# Substitutions in a minibinder against a sigma factor

The binder covers a mostly helical surface of mixed hydrophobic and charged residues on its target, a sigma-70 family RNA polymerase sigma factor from Sphingobacteriaceae.

Target sequence: MADNFINHHVNDWVAGDERAFKKVFDYYLPKLTAASFRSIKKREESEELALNVLLNIWQYKFHIHTINDFEDYLYGILRNQISRYNRKKLLLTDELDSVPLSNLGTVDHPELSIHELQLRYEIALSKLPTKQREVFLLSREQGMSQKQIAQQKNISVNTVNNQITASLKFLRKEFQDYPEALPVILLIGTTAAYQLIHH

Starting 88-residue minibinder: MSEEERKERERERLRRRIAELSNQLVDVMIELEHLEPGSPEARERNRELIRLAAQAEDALNELVDVVLPPERRGKRKRFLRVVFSPVR

The predicted pose of the binder on its target:
């Protein structure tokens, strides 16, 4: 019942009625905030993540018309925002934010930290061809399906699959000297991480 | 064997185990990219991915325990659980 009301405003917004977005915003902000709070338990941060989700869809309005289920898309973005928040939280934990990655296993980097891992991941991503990197980030950081990515990039699903496969193989090779970091990088945004948390 | 040598052996053992699990994770993730979502084959590969991820989490937590002072062990959240808190 409420679905038809809010979907009407989403359609109006996508069709060019910018004032319809306020109704979409007012409807979803408390819902996204509550969903975020169940995970991170901090009120101000939960509202900030919910706001970031709504700003993300505002910025990318023009591909919303390709989305079969707007609500699923919206909560997919929220899940990715929570994953990014939890990566920052890992850097702030007392036990882990001062533990160099060299202590975890590599002899070549005695002072490596979680911040250094994030920098090395960003450097590794910058080595990917631009289009391949964009596909990989849409999959891993934005939680988009292969179909959604194919539609947005105007390429085949098979091309999406091959670009993600090539990116995974590249990351495996790039991080072969840092085996303790690789599971974290590979599991960002995957179903396996979700299942571990809930089971 | 000294205590430092024993800790170094255990650290290296865990590093090798994590490397093996990481290679298996990549292989399963690549297989999943070429399977139909929701198919029986994809569901089986997802179950394997979950099993491998749990083993990698356990190995990472063991590695952290080897390098942390004893008084700090047991007070931290598990490494992967903190990183991958999902939306509800």
């Amino acid at each position: 019942m409420a679905d038809n009301f809010i979907n009407h405003h989403v359609n109006d917004w996508v069709a060019g009625d910018e004032r319809a977005f306020k109704k979409v915003f007012d409807y979803y902000l408390p819902k996204l905030t509550a969903a975020s709070f169940r995970s991170i338990k901090k009120r101000e941060e939960s509202e900030e993540l919910a706001l970031n989700v709504l700003l993300n869809i505002w910025q990318y309005k023009f591909h919303i018309h390709t989305i079969n289920d707007f609500e699923d898309y919206l909560y997919g973005i929220l899940r990715n925002q929570i994953s990014r928040y939890n990566r920052k939280k890992l850097l702030l934990t007392d036990e882990l934010d001062s533990v160099p990655l060299s202590n975890l296993g590599t002899v070549d980097h005695p002072e490596l930290s979680i911040h250094e891992l994030q920098l090395r991941y960003e450097i590794a991503l910058s080595k990917l061809p631009t289009k391949q990197r964009e596909v990989f980030l849409l999959s891993r950081e934005q939680g988009m399906s292969q179909k959604q990515i194919a539609q947005q990039k105007n390429i085949s699903v098979n091309t999406v699959n091959n670009q993600i496969t090539a990116s995974l193989k590249f990351l495996r090779k790039e991080f072969q000297d840092y085996p303790e970091a690789l599971p974290v990088i590979l599991l960002i945004g995957t179903t396996a991480a979700y299942q571990l948390i809930h089971h | 064997m000294s205590e430092e040598e024993r800790k170094e052996r255990e650290r290296e053992r865990l590093r090798r185990r994590i490397a093996e699990l990481s290679n298996q994770l990549v292989d399963v993730m690549i297989e999943l990219e070429h399977l139909e979502p929701g198919s029986p084959e994809a569901r089986e590969r997802n179950r394997e991915l979950i099993r491998l991820a749990a083993q990698a989490e356990d190995a990472l937590n063991e590695l952290v325990d080897v390098v942390l002072p004893p008084e700090r062990r047991g007070k931290r959240k598990r490494f992967l659980r903190v990183v991958f808190s999902p939306v509800r």

Every structure and effect on binding here comes from computation, not experiment. Each variant is built on and compared with the baseline, the best design so far.

## H34W+N46L

Problem: Is the H34W+N46L variant a weaker or stronger partner for the target?

Solution: Stronger, by prediction, and it becomes the baseline. In binder helix 1, His34 touches target Asn161; the larger Trp34 also reaches Asn162 and hydrogen-bonds to Thr165. In helix 2, Leu46 replaces an unengaged asparagine and meets target Ala193, Tyr194 and Ile197. Either substitution could help by burying more surface.

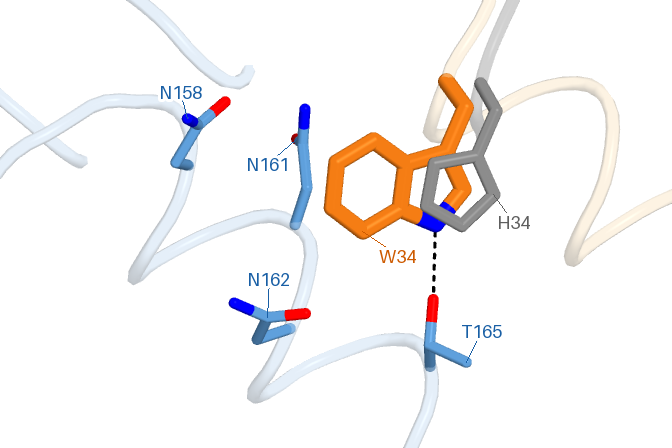
H34W (old side chain gray, new orange) beside target Asn161, Asn162 and Thr165 (blue). Only one of the repeated predictions is pictured each time, with dashes for its possible hydrogen bonds; the discussion ignores those that don't recur across predictions.

## V26I+I30M

Problem: Does the V26I+I30M variant lose affinity?

Solution: Yes, much predicted affinity is lost. In helix 1, Ile26 keeps target Leu168 and Arg172 and adds Leu186, while Met30 retains isoleucine's target partners, Thr165, Leu168 and Lys169. These contacts do not explain the loss.

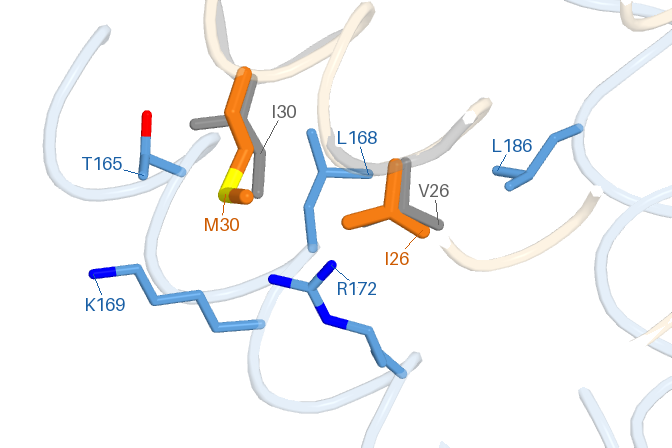
V26I+I30M with target Thr165, Leu168, Lys169, Arg172 and Leu186.

## F84L

Problem: For binding, is F84L an upgrade or a downgrade?

Solution: Neither; it is modelled as a sideways move and is not kept. Both side chains lie against target Leu187 from helix 3, so the ring seems dispensable.

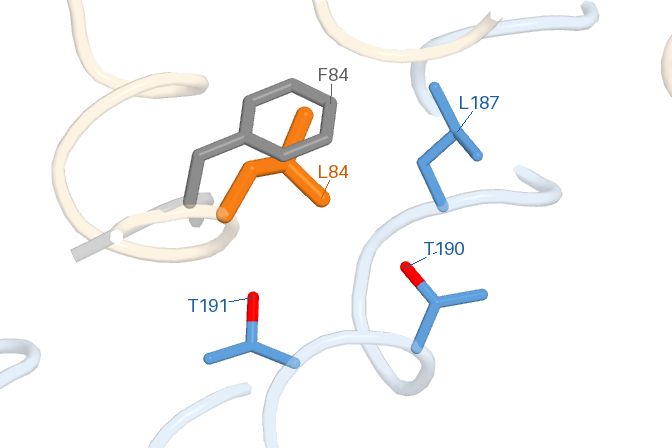
F84L near target Leu187, Thr190 and Thr191.

## V67H

Problem: Does the V67H variant bind less or more avidly than the baseline?

Solution: About equally avidly, by prediction, so valine stays. This helix 2 residue only grazes target Asn103, and histidine adds just a glancing contact with Leu104.

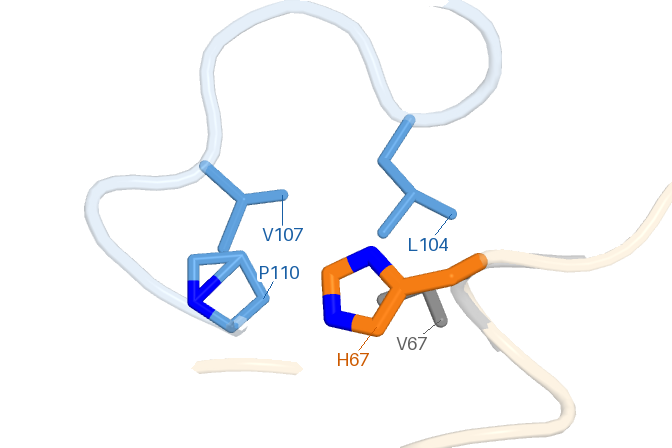
V67H near target Leu104, Val107 and Pro110, with the old binder overlaid on the new pose.

## R15M+A19Y

Problem: What does R15M+A19Y do to affinity?

Solution: It lowers predicted affinity. In helix 1, Tyr19 adds target Gln176 to alanine's contact with Pro179. Met15 touches target Pro179 and Glu180 but cannot form arginine's salt bridge to Glu180, a plausible though unisolated cause.

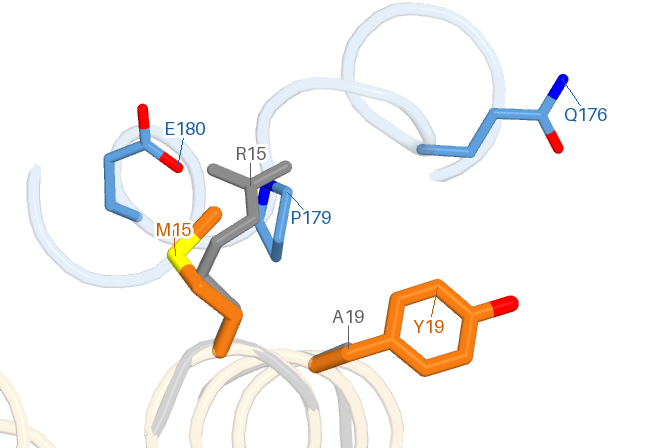
R15M+A19Y with target Gln176, Pro179 and Glu180, the old binder overlaid on the new pose.

## D27E+L46F

Problem: Is the D27E+L46F variant a weaker or stronger partner?

Solution: Weaker, the prediction suggests. Glu27 in helix 1 preserves aspartate's salt bridge to target Arg172. Binder Phe46 keeps target Ala193 but loses Tyr194 and Ile197. Either the longer acid or the rigid ring might fit poorly.

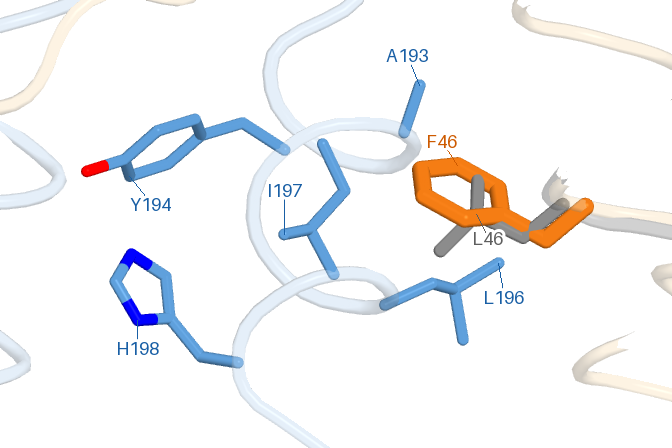
L46F beside target Ala193, Tyr194 and Ile197.

## E33D+R88Q

Problem: Does the E33D+R88Q variant lose affinity?

Solution: Yes, the computed loss is large. In helix 1, Asp33 still hydrogen-bonds to target Gln146 and gains a salt bridge with Arg140, but gives up glutamate's contacts with Asn161 and Ile164. The binder's terminal Arg88 only brushes target Arg79, and Gln88 has no stable partner, so the shortened acid seems the likelier cause.

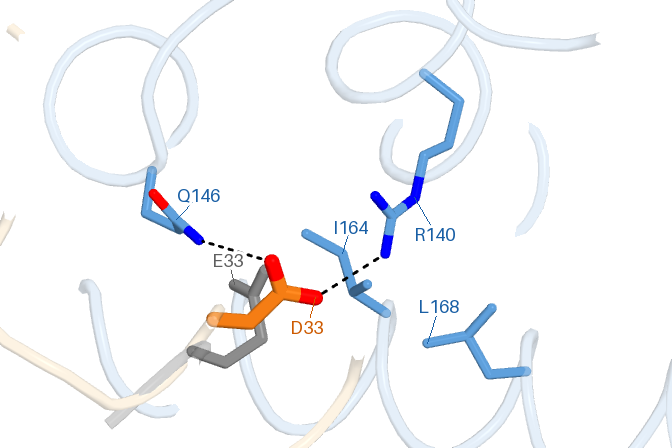
E33D with target Arg140, Gln146 and Ile164, the old binder overlaid on the new pose.

## I18D+R88K

Problem: Is I18D+R88K an upgrade or a downgrade for binding?

Solution: A steep predicted downgrade, with no reliable model of the complex. Ile18 in helix 1 rests on target Glu180 and Pro183, so aspartate would replace hydrophobic packing with like charges side by side. That probably outweighs the conservative change at binder position 88.

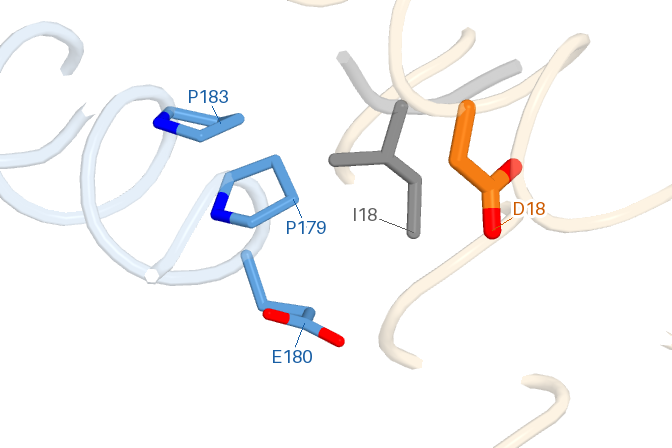
I18D overlaid on the baseline pose, near target Pro179, Glu180 and Pro183.

## I30G+R88Q

Problem: Does the I30G+R88Q variant bind less or more avidly?

Solution: Far less avidly, by prediction, and its placement is uncertain. Glycine removes the side chain covering target Thr165, Leu168 and Lys169 and may loosen helix 1, though R88Q could contribute.

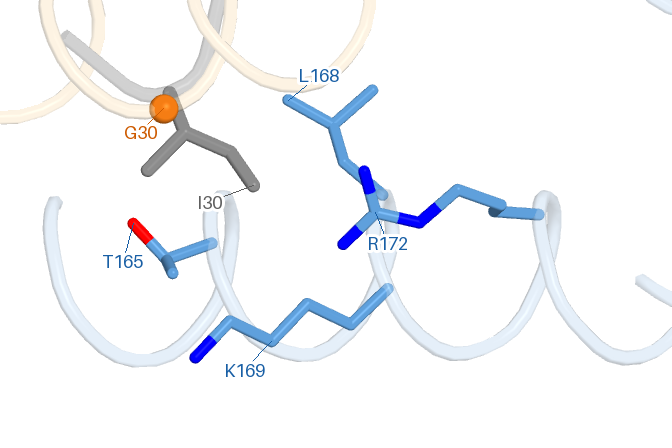
I30G overlaid on the baseline pose, near target Thr165, Leu168 and Lys169.

## R11K+L46R

Problem: What does R11K+L46R do to affinity?

Solution: Nothing meaningful; computed affinity holds steady, and the baseline stands. Position 11 in helix 1 has no lasting contact either way. Binder Arg46 abandons target Ala193, Tyr194 and Ile197, suggesting that leucine's packing there matters little.

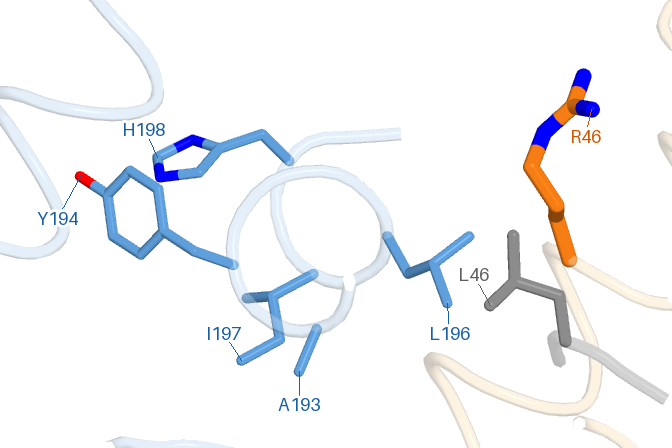
L46R near target Ala193, Tyr194 and Ile197.

## L63G

Problem: Is the L63G variant a weaker or stronger partner?

Solution: Weaker, as modelled. Leu63 in helix 2 leans on target Glu180. With glycine that contact disappears, as does binder Arg15's salt bridge to the same residue. Leucine may support both the helix and this charge pair.

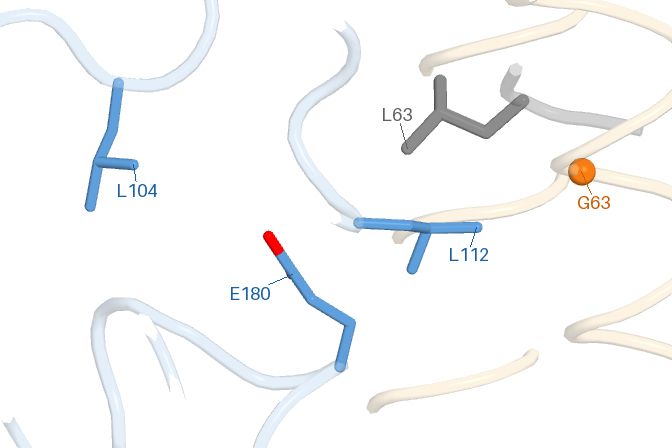
L63G with target Leu104, Leu112 and Glu180.

## W34H

Problem: Does the W34H variant lose affinity?

Solution: Yes, predicted affinity falls sharply. Binder His34 touches and hydrogen-bonds to target Asn161 but loses tryptophan's contacts with Asn162 and Thr165. This reversal isolates Trp34 as important, probably for its broad ring and well-placed NH group.

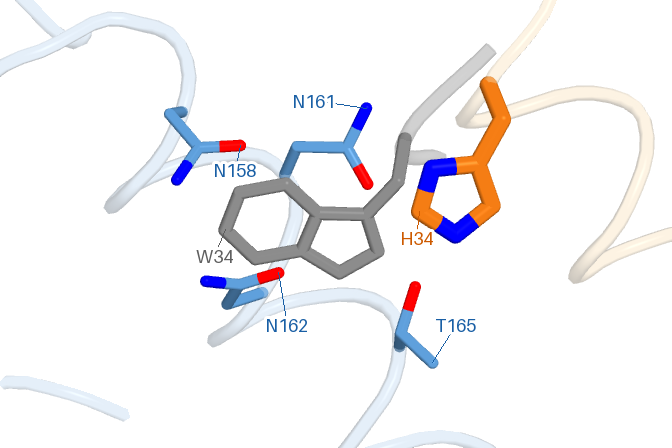
W34H beside target Asn161, Asn162 and Thr165.

## I30E+F79W

Problem: For binding, is I30E+F79W an upgrade or a downgrade?

Solution: A large computed downgrade, leaving no trustworthy pose. Binder Glu30 would bring charge against target Leu168, while Trp79 in helix 3 might crowd phenylalanine's site on target Leu90 and Leu96. Their effects cannot be separated.

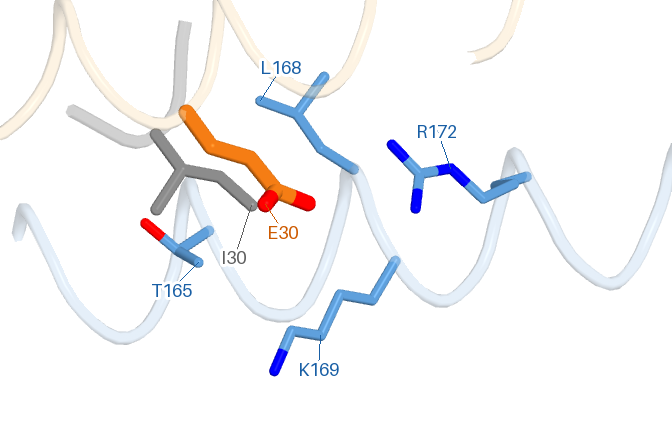
I30E with target Thr165, Leu168 and Lys169.

## I30W+R72N

Problem: Does the I30W+R72N variant bind less or more avidly?

Solution: It is expected to bind far less avidly and cannot be placed reliably. Arg72 in helix 3 merely skims target Ser98 and Val99, so the likelier explanation is that tryptophan overfills binder Ile30's site.

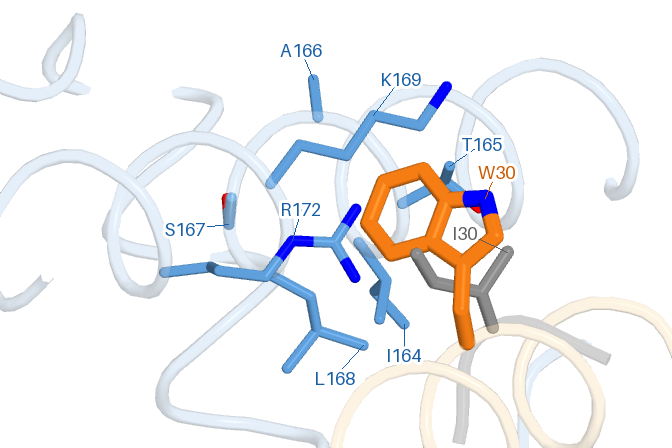
I30W overlaid on the baseline pose, near target Thr165, Leu168 and Lys169.

## V26I

Problem: What does V26I alone do to affinity?

Solution: Nothing meaningful is predicted, so valine stays. Isoleucine again adds target Leu186 to Leu168 and Arg172, without benefit. This points to I30M, alone or in combination, as the source of the V26I+I30M loss.

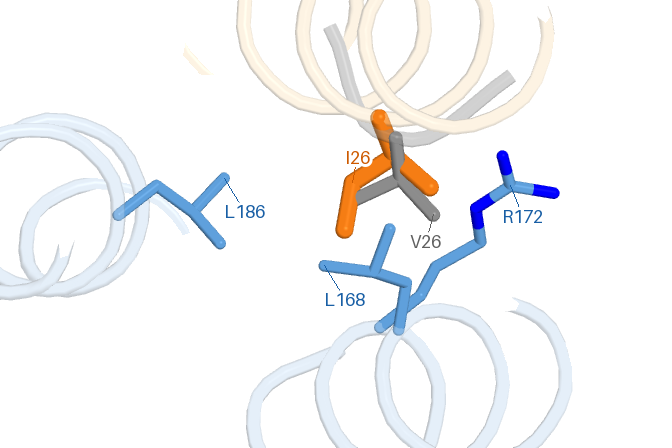
V26I beside target Leu168, Arg172 and Leu186.

## R76M

Problem: Is the R76M variant a weaker or stronger partner?

Solution: Far stronger, by prediction, and it becomes the baseline. Arg76 in helix 3 has no stable partner, whereas Met76 nestles against target Leu112, Ser113, Ile114 and Leu117. A flexible, uncharged side chain plausibly suits this largely hydrophobic patch. The binder also shifts, gaining some contacts elsewhere and losing others.

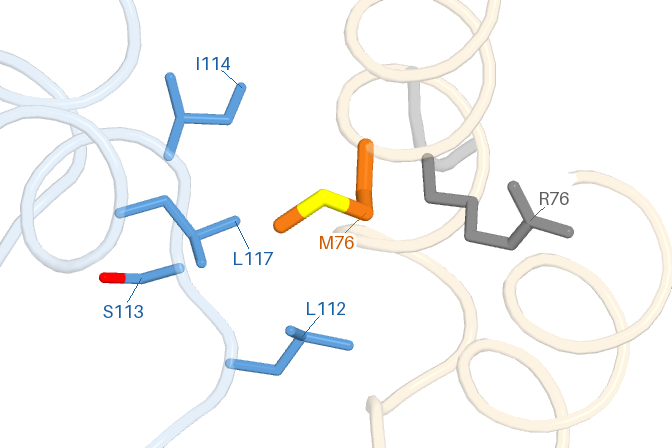
R76M with target Leu112, Ser113, Ile114 and Leu117, the old binder overlaid on the new pose.

## I18Y+E33L

Problem: Does the I18Y+E33L variant lose affinity?

Solution: Yes, the predicted loss is severe, and no dependable pose emerges. Leucine cannot reproduce binder Glu33's salt bridge to target Arg140 or its side-chain hydrogen bond to Gln146. Binder Tyr18 may also be too bulky beside target Glu180 and Pro183.

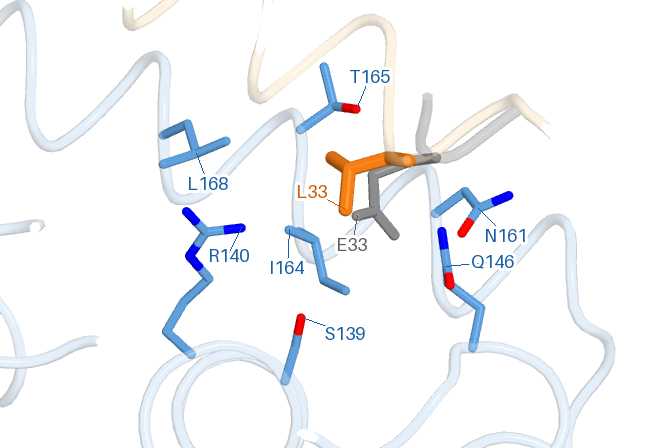
E33L with target Arg140, Gln146, Asn161 and Ile164.

## What this target wants from a binder

The best design is H34W+N46L+R76M, with far better predicted binding than the start.

Final sequence: MSEEERKERERERLRRRIAELSNQLVDVMIELEWLEPGSPEARERLRELIRLAAQAEDALNELVDVVLPPERRGKMKRFLRVVFSPVR

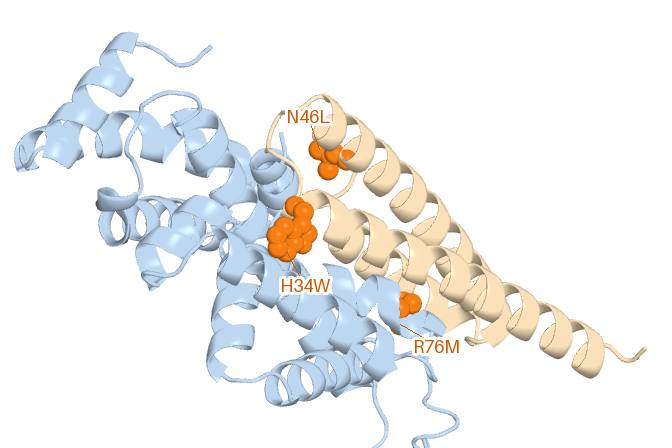
The final complex, with the target pale blue, the binder pale orange and the substituted side chains as orange spheres.

The predictions most clearly favor tryptophan at binder position 34, against target Asn161, Asn162 and Thr165, and methionine at 76, on the hydrophobic patch around target Ile114. They also favor leucine over glycine at 63.

On the less direct evidence of paired substitutions, they favor keeping helix 1's hydrophobic Ile18 and Ile30, along with Arg15 facing target Glu180 and Glu33 reaching target Arg140 and Gln146. Binder positions 26, 67 and 84 tolerate the single substitutions tried.

The predictions argue against replacing Ile30, putting charge or bulk at 18, and shortening or neutralizing Glu33. An added contact alone does not ensure better computed binding.